Let's begin with the target, an endonuclease, or possibly one domain of one, and an antibody Fv, a heavy and a light variable domain, that is meant to bind it. Every structure here is a computer prediction, and every verdict on binding is read from those predictions; nothing has been measured in the lab.

The target sequence: MPWMQFKPSPVPYVIQHKYKPDFKVSTLQPCGSTKNLLVEVKGYFQEASEASKYIWVREALPPDTELVFIFERPNTACHWLSKRKDGTKQSMAEWAERNGFRWFTLETFKESFPNE

The starting antibody: VH: EVKLHQSGAELVNPGASVKISCKAPGYTFSRAKMEWVKQRPGHGLEWIGEIGNVRAYINYNEKFKDKATFTADTSSNTAYMQLSSLTSDDSAVYYCAKAIIQYWGQGTTVTVSS VL: DIELTQSPSSMYASLGERVTITCKASQDIYQNVNWFQQKPGKSPKTLIYHDKNLYDGVPSRFSGSGSGQDYSLIISSLEFEDMGIYYCLQGSSDEITFGGGTKLELK

In silico complex, binder last:
Amino acid sequence: MPWMQFKPSPVPYVIQHKYKPDFKVSTLQPCGSTKNLLVEVKGYFQEASEASKYIWVREALPPDTELVFIFERPNTACHWLSKRKDGTKQSMAEWAERNGFRWFTLETFKESFPNE
Amino acid sequence: EVKLHQSGAELVNPGASVKISCKAPGYTFSRAKMEWVKQRPGHGLEWIGEIGNVRAYINYNEKFKDKATFTADTSSNTAYMQLSSLTSDDSAVYYCAKAIIQYWGQGTTVTVSS
Amino acid sequence: DIELTQSPSSMYASLGERVTITCKASQDIYQNVNWFQQKPGKSPKTLIYHDKNLYDGVPSRFSGSGSGQDYSLIISSLEFEDMGIYYCLQGSSDEITFGGGTKLELK
Repeated sequence: MPWMQFKPSPVPYVIQHKYKPDFKVSTLQPCGSTKNLLVEVKGYFQEASEASKYIWVREALPPDTELVFIFERPNTACHWLSKRKDGTKQSMAEWAERNGFRWFTLETFKESFPNE
Repeated sequence: EVKLHQSGAELVNPGASVKISCKAPGYTFSRAKMEWVKQRPGHGLEWIGEIGNVRAYINYNEKFKDKATFTADTSSNTAYMQLSSLTSDDSAVYYCAKAIIQYWGQGTTVTVSS
Repeated sequence: DIELTQSPSSMYASLGERVTITCKASQDIYQNVNWFQQKPGKSPKTLIYHDKNLYDGVPSRFSGSGSGQDYSLIISSLEFEDMGIYYCLQGSSDEITFGGGTKLELK
């Protein structure tokens, strides 16, 4: 009588999360490859966990894909961060730069990617 | 699992300089800040500063801005910290750490002879 | 600068005991706190990041909690390998600061 292993060794699994950007822009590079730009339009983040989500999303992107922000008000203070020595909080733009994200206003985005 | 590998222990004369290296895997290096931390026996941990690998920027703890100099070489996936004008107070273990200090290097012991 | 005050600075505990280590910040840090362990002669090992997230491979007896200025690391049932020094750190501002550490010793 063949017998099977009951309660085998654990099998690891991953709970995957999906991210849907506001826009996607694809460009053909001079070398013939495609570069993808995922664009998120934000006024502010509601809390630290939303900011952490975008960091995790970037860490999961393939090398040919970049997440960028369009900030409606780039100088808005990040209310989920602590005050610096000068009594101010990092702005949305400063947060993006310190975390390695490119950011734009709508105007500067249009200048960088005309006809989009 | 991410691994940060630091250069070996240093024994140096007062007034000299040392340069500590911290090598990371390429994907980790290009997408994260590198933090530098000092630990002396009985003095706890002190943040020296950070260097951004994706966008060029450097932020020093004011206490260390005249002591430490950060550089990075993206072609070798290596961050560097140079300590200048060494005194006995600079004898310590120095760590590199990746983003929000989730991943630590093994430490580099610097001993400044008296 | 955001000052982190860790309590206690040292403590003795028995195997199986519930251990709580606290970290008080000088201002709100919005759960931007990490906890790590350091054993003698070893490099630090991250236990908890962003207040409540267990780092990969860390036993489930470790947990974090807190809000505002007040944060805790909890070991639900102390094991022998848990001896060492525990630190909190914050990354909520443009600087990183550390707690003074808590030395945990077997009773």

Numbers run straight along each chain as shown, without an antibody numbering scheme. In the starting model, the heavy chain faces the target's R98, with E50 in a salt bridge to it and Y57 packed against it. Heavy R55 rests on the target's E97, and heavy R31 hydrogen-bonds to the backbone of L61. The light chain covers the loop from W80 to K85. Its S92 hydrogen-bonds to S82 through both backbone and side chain, Y30 lies on W80 and L81 and bonds to K89, Q27 touches S82 and K83, D94 sits against R84, and E95 pairs with K85. This design is our first reference.

The first mutant carries two light-chain substitutions in CDR-L3, S92→V and S93→D. It is expected to reduce affinity greatly, so the reference stays. S92 holds S82 with several hydrogen bonds, while S93 only grazes S82, K83 and Q90. The model finds no placement it trusts for the mutant. Valine's side chain cannot hydrogen-bond, which may be part of the problem, but the pair is not separated.

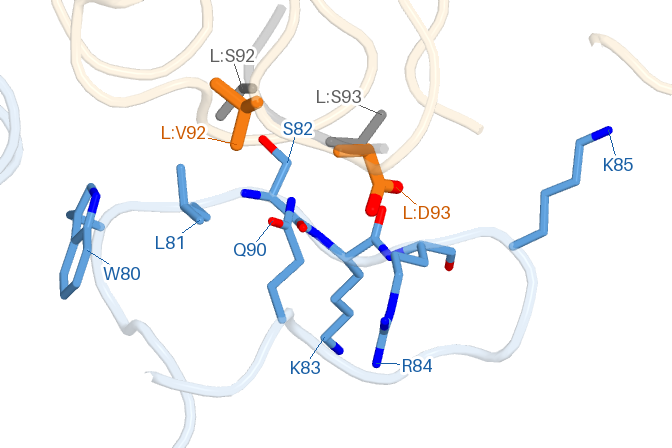
Light S92→V and S93→D laid onto the earlier pose, with the old side chains gray, the new ones orange, and the target's residues, including S82, K83 and Q90, blue. Dashes in these pictures mark polar contacts in a single prediction; the text goes by what most predictions agree on, which may be fewer bonds.

Next come light N53→D in CDR-L2 and light I96→Y in CDR-L3. Computed binding goes up, and this mutant becomes the reference. Residue 53 has no lasting contact before or after, and Y96 comes only loosely near the target's R98. The clearer gains are elsewhere: heavy A99 meets E59, light Y30 reaches S82, and light H50 bonds to S52, while heavy R55 lets go of E97. The contacts do not say which substitution helps.

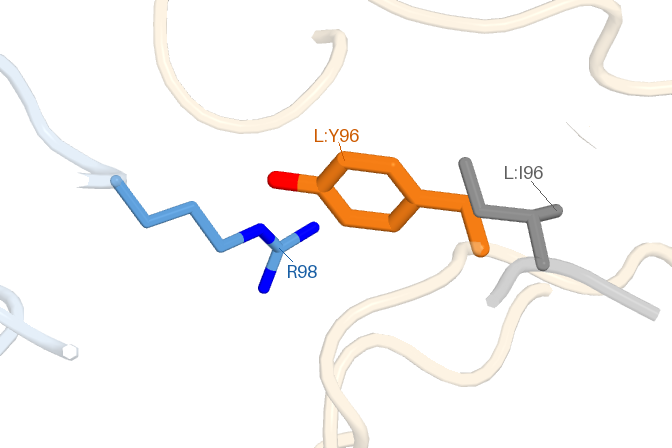
Light I96→Y beside the target's R98.

Now heavy Y27→R, in CDR-H1, joins light D94→F, in CDR-L3. The predicted effect is strongly negative, and the reference is kept. Y27 packs on the target's P63. D94 lies against R84, and its backbone bonds to R98. With both changed, no reliable pose emerges. Phenylalanine gives up a negative charge beside the positive R84, a plausible cost, though Y27→R may matter as well.

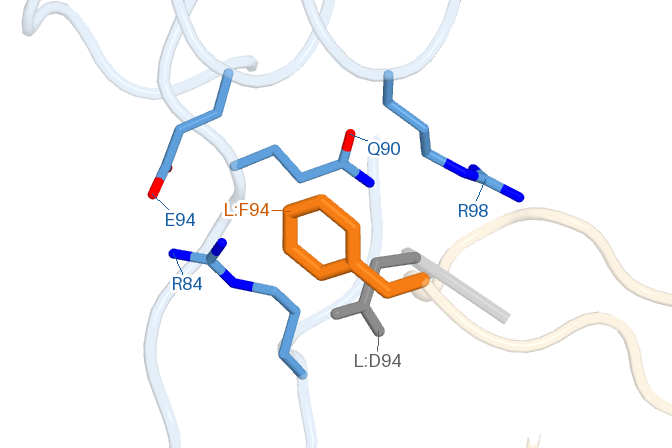
Light D94→F laid onto the earlier pose, near the target's R84, Q90, E94 and R98.

Heavy Y57→I and light S92→R make the next mutant. It is expected to reduce affinity greatly, and we keep the reference. Y57 packs on the target's R98, and S92 has its hydrogen bonds to S82. Again the model cannot settle the complex. Isoleucine lacks tyrosine's aromatic ring, and arginine is far bulkier than serine; either could hurt, and this pair cannot tell us which.

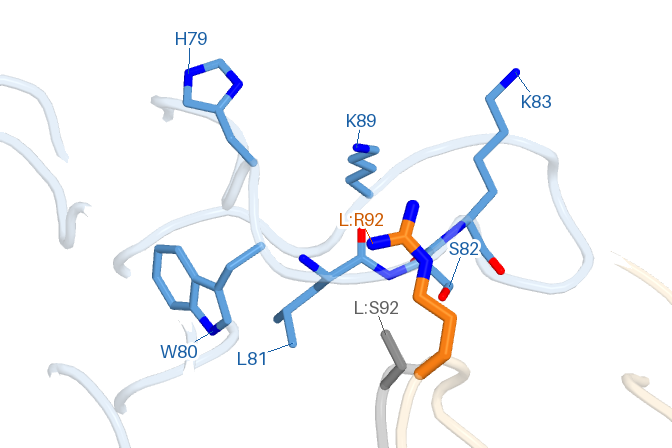
Light S92→R laid onto the earlier pose, near the target's W80, S82 and K83.

Position 57 changes again, as heavy Y57→E, together with light D94→S. Computed binding goes down, plainly rather than drastically, so the reference holds. E57 makes no stable contact, despite a charge opposite to that of R98. S94 keeps the backbone bond to R98 but loses the packing on R84, and light D1 comes away from K85. Tyrosine's broad aromatic surface may suit R98 better than a charge alone.

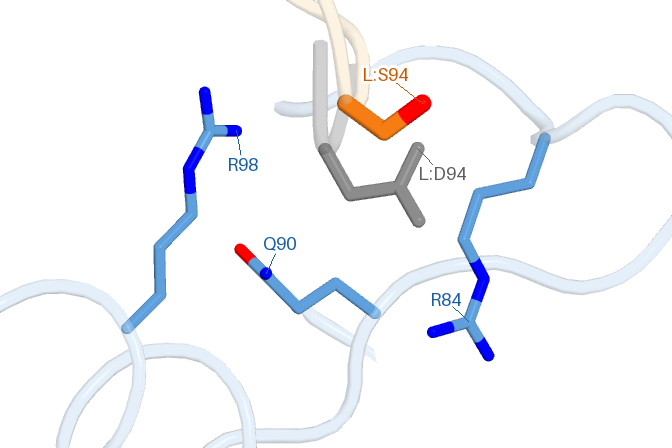
Light D94→S near the target's R84, Q90 and R98.

Two light-chain substitutions follow, N32→E in CDR-L1 and G91→Y in CDR-L3. The predicted effect is strongly negative, and the reference is unchanged. N32's side chain bonds to the backbone of the target's W80, and G91 skims L81. No dependable pose is found for the mutant. Tyrosine adds much bulk where glycine has no side chain, so crowding is a reasonable suspicion, with the new charge at position 32 as another.

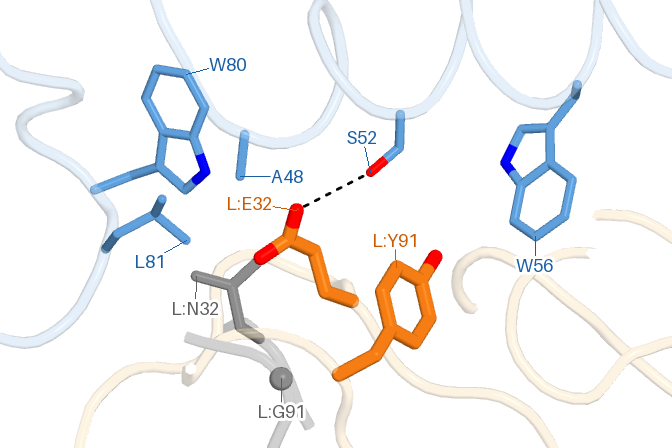
Light N32→E and G91→Y near the target's W80, L81 and W56.

Then light Q27→L meets light E95→D. This mutant is expected to reduce affinity greatly; the reference remains. Q27 packs on S82 and bonds to K83's backbone, whereas L27 only skims S82. E95 has a salt bridge to K85, and D95 merely comes near K85 and R98. Light Y55 gains packing on W56, evidently not enough to compensate. Leucine cannot replace the polar bond, and the shorter aspartate may not reach K85 as well.

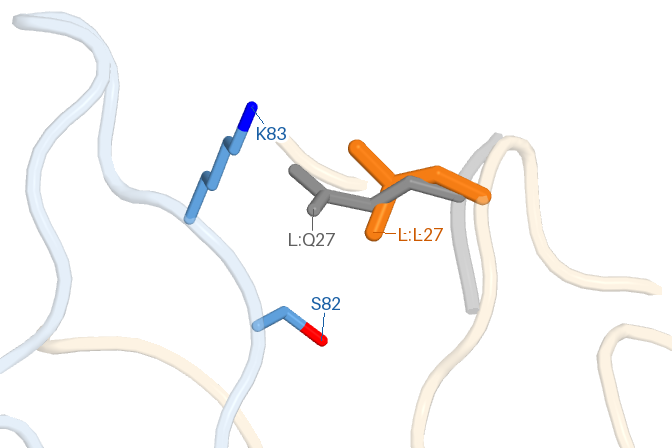
Light Q27→L near the target's S82 and K83.

Heavy R31→W is paired with light Y96→Q. Computed binding goes down sharply, and we stay with the reference. There, R31's backbone bonds to R58, and its side chain bonds to the backbones of P63 and T65. W31 holds none of these, and Q96 loses Y96's loose approach to R98. The whole pose shifts, costing heavy A99 its contact with E59, heavy Q102 its contact with W56, and light D1 its contact with K85. Tryptophan lacks arginine's charge and much of its hydrogen-bonding capacity, a likely part of the loss.

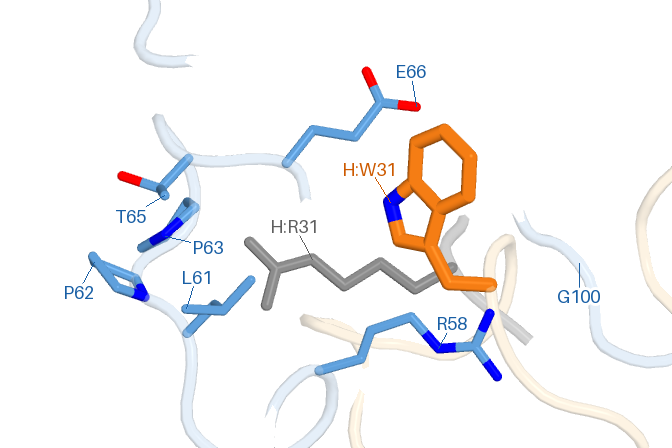
Heavy R31→W near the target's R58, P63, T65 and E66.

In CDR-L3, light S93→Y comes with light Y96→M. The predicted effect is strongly negative, so the reference stands. S93 bonds to R98 through its backbone, and Y96 sits loosely by the same arginine. The mutant has no trustworthy pose. A large side chain at 93 may disturb that backbone contact, but the loss of the ring at 96 is not ruled out.

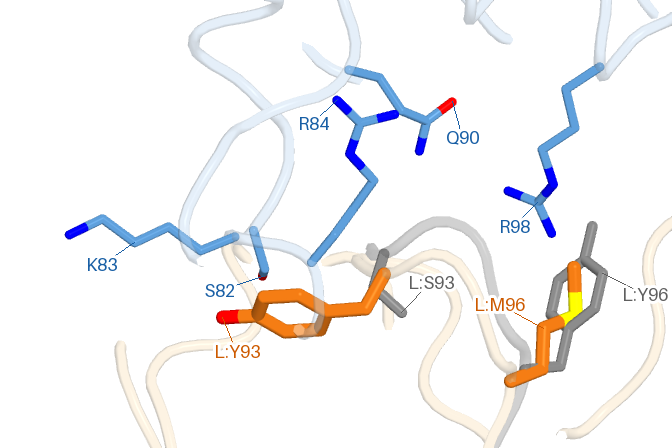
Light S93→Y and Y96→M laid onto the earlier pose, near the target's S82, K83 and R98.

The next pair is heavy I100→V, in CDR-H3, and light S93→I. It is expected to reduce affinity, and the reference does not move. I100 packs on the target's S52 and I55; V100, a smaller side chain, has no stable contact. I93 packs on S82 but loses the backbone bond to R98, and the neighboring D94 leaves R84. Both sites lose something, so the blame may be shared.

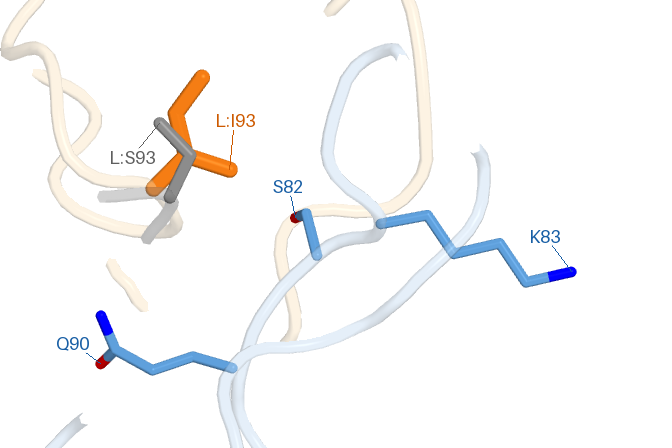
Light S93→I near the target's S82, K83 and Q90.

Heavy G52→V, in CDR-H2, now joins heavy I100→L. Computed binding goes up, and both substitutions enter the reference. V52 packs on the target's G100, where glycine had no lasting contact, and L100 keeps the packing on S52 and I55. Heavy R31 also gains a salt bridge to E66 and packing on G100, though it now sits near the like-charged R102. The added nonpolar contact at 52 may help, but the pair shares the credit.

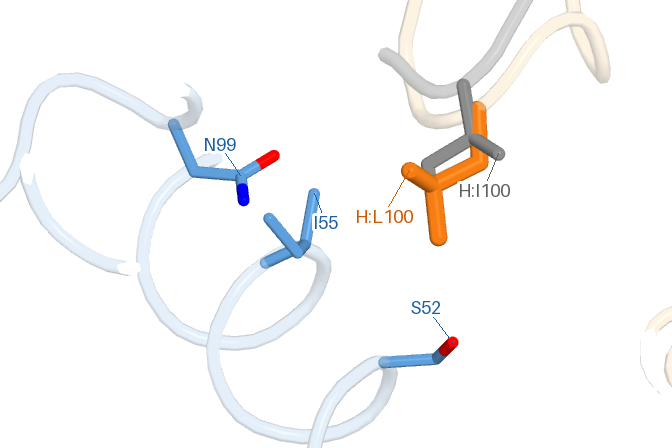
Heavy I100→L near the target's S52, I55 and N99.

From this reference, heavy K33→A is combined with heavy V52→E. The predicted effect is strongly negative; nothing is carried forward. K33 bonds to N99 despite lying close to the like-charged R98, and V52 packs on G100. The model offers no firm pose for the mutant. Alanine cannot make K33's side-chain bond, and glutamate puts a charge where a nonpolar side chain was packing; either may contribute.

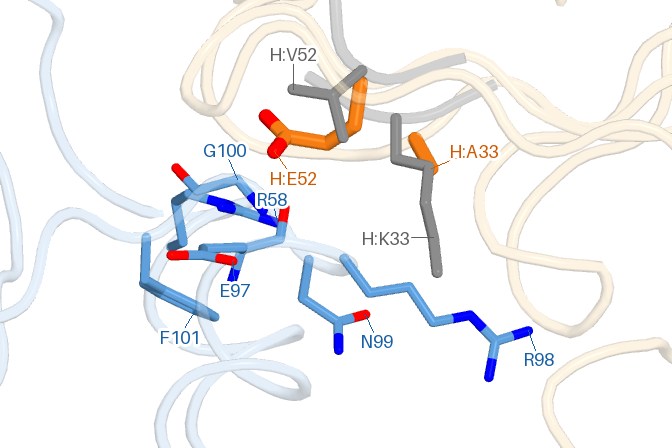
Heavy K33→A and V52→E laid onto the earlier pose, near the target's R98, N99 and G100.

Back in CDR-L3, the substitutions are light S93→G and light D94→E. This mutant is expected to enhance affinity, and it becomes the reference. G93 keeps the backbone bond to R98, so that contact does not need serine's side chain. E94 still packs on R84, now with a side-chain bond to K85's backbone and a backbone bond to R98. The longer acidic side chain probably helps, though the pair is not split.

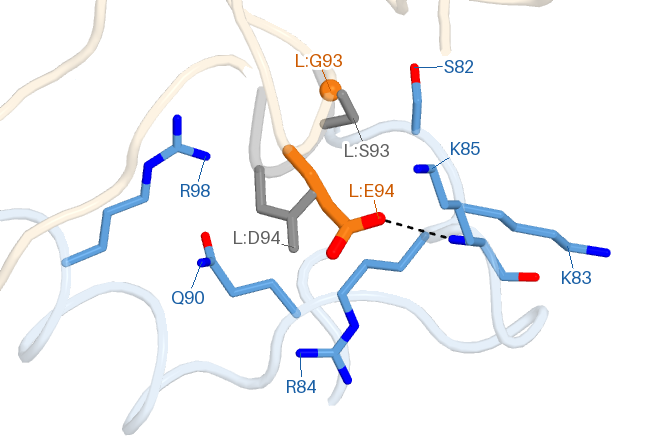
Light S93→G and D94→E near the target's R84, K85 and R98.

The same two positions change again, to light G93→D and light E94→S. Computed binding goes down, and the reference is retained. D93 loses the backbone bond to R98 and only brushes S82 and K83. S94 bonds to Q90 but gives up all of E94's contacts with R84, K85 and R98. Heavy R31 trades packing on R102 for packing on R58. Losing the acidic side chain beside R84 is a sensible, if unproven, explanation.

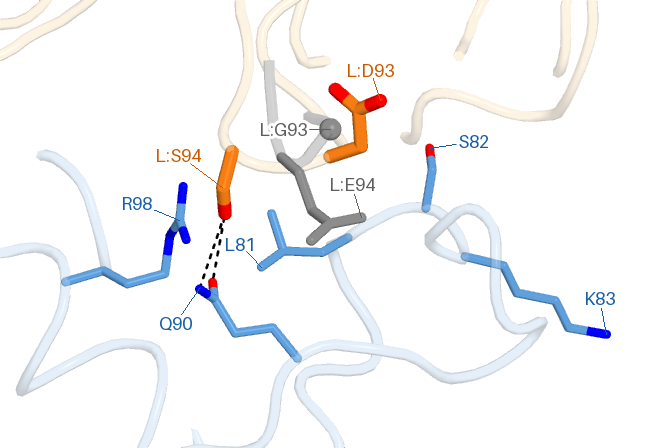
Light G93→D and E94→S, with the old binder laid onto the new pose, near the target's S82, Q90 and R98.

Heavy R55→N and light Y30→Q come next. The mutant is expected to reduce affinity, so it is set aside. R55 has a salt bridge to E97; N55 keeps only a side-chain bond to that residue's backbone. Q30 still packs on W80 and bonds to H79's backbone, but it loses L81, S82 and K89. Heavy V52, light D28 and light G93 also lose contacts. A lost charge pair and a lost aromatic ring both fit the decline.

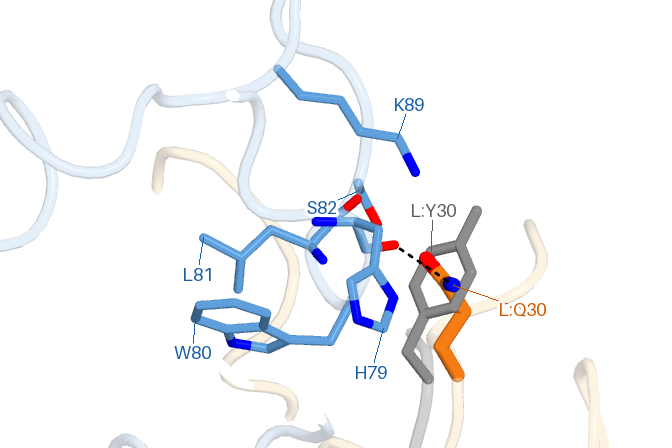
Light Y30→Q near the target's H79, W80, S82 and K89.

Now take heavy T28→N with heavy Q102→A. Predicted affinity stays about level, and the reference is kept. T28 only skims P63, and N28 lies loosely among residues from R58 to T65. A102 still packs on W56, joined there by heavy A99 and Y103. Glutamine's polar group seems dispensable in this pairing.

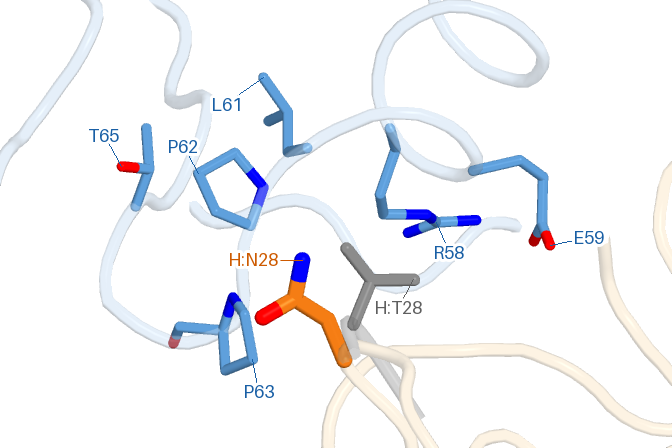
Heavy T28→N near the target's R58, L61, P63 and T65.

Heavy A32→S is tested with heavy L100→D. The computed effect is close to neutral, so again the reference stays. S32 keeps the same light touch on R58 and E59. D100 swaps firm packing on S52 and I55 for a loose approach to I55 and N99. Heavy Y57 gains E97 and heavy Y103 gains W56, which may offset the loss, but the contacts do not settle it.

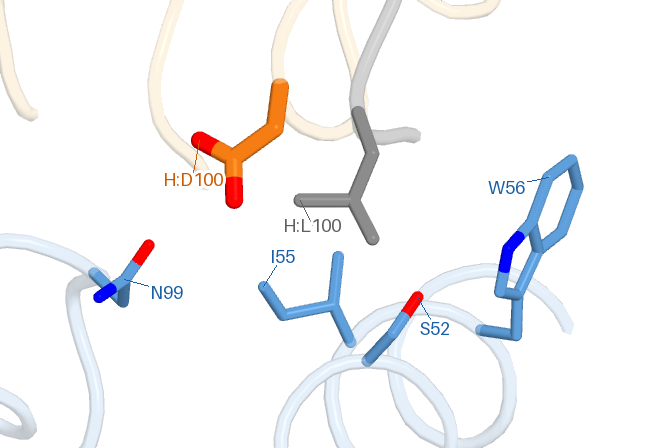
Heavy L100→D near the target's S52, I55, W56 and N99.

Heavy T28→N returns, this time with light Y55→M. Binding is predicted to be essentially unchanged, and the reference is not replaced. N28 only skims E59, and residue 55 has no stable contact either way. Heavy R31 loses its salt bridge to E66 and its place by R102, but gains packing on R58 and a side-chain bond to T65's backbone; heavy A32 also packs on E59. These exchanges may roughly cancel.

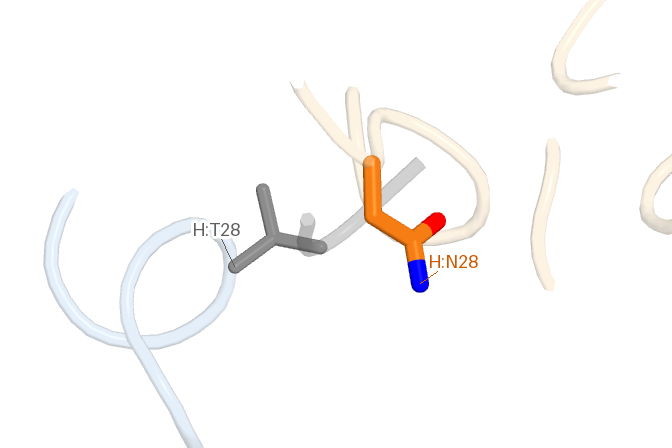
Heavy T28→N, with the old binder laid onto the new pose and no target residue close enough to be drawn.

That was the last mutant, so the reference is the overall best: heavy G52→V and I100→L, with light N53→D, S93→G, D94→E and I96→Y. Its predicted affinity is far better than the starting design's.

The final design: VH: EVKLHQSGAELVNPGASVKISCKAPGYTFSRAKMEWVKQRPGHGLEWIGEIVNVRAYINYNEKFKDKATFTADTSSNTAYMQLSSLTSDDSAVYYCAKALIQYWGQGTTVTVSS VL: DIELTQSPSSMYASLGERVTITCKASQDIYQNVNWFQQKPGKSPKTLIYHDKDLYDGVPSRFSGSGSGQDYSLIISSLEFEDMGIYYCLQGSGEEYTFGGGTKLELK

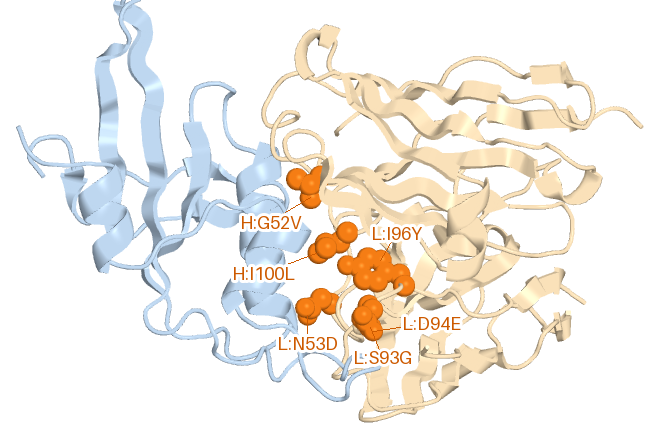
The whole final complex, with the target pale blue, the binder pale orange, and the side chains that differ from the start shown as orange spheres.

So what does this target want from a binder? The predictions favor a heavy chain that surrounds R98 with an acid at E50 and an aromatic ring at Y57; isoleucine and glutamate at 57 both appear in losing pairs. They also favor arginines at heavy 31 and 55, near E66 and E97, and a lysine at heavy 33 that can reach N99. A small nonpolar residue suits heavy 52 beside G100, where glutamate sits in a failed pair. At heavy 100, leucine packs well on S52 and I55, but the neutral pair with aspartate warns against calling it essential.

On the light chain, S92 looks worth keeping for its bonds to S82: valine and arginine both come with large predicted losses. Y30 offers an aromatic face to W80 and a bond to K89, and N32 holds W80's backbone. At 94, an acid suits the positive R84, and glutamate appears in the better pair, while phenylalanine and serine do not. At 93, the useful contact comes from the backbone, so glycine suffices; aspartate, tyrosine and isoleucine all sit in losing pairs. Tyrosine at 96 is favored near R98, with less certainty. Bulk at light 91 is best avoided, and heavy 28 seems tolerant. Nearly all of this rests on paired substitutions, so treat each position as a strong hint rather than an isolated proof.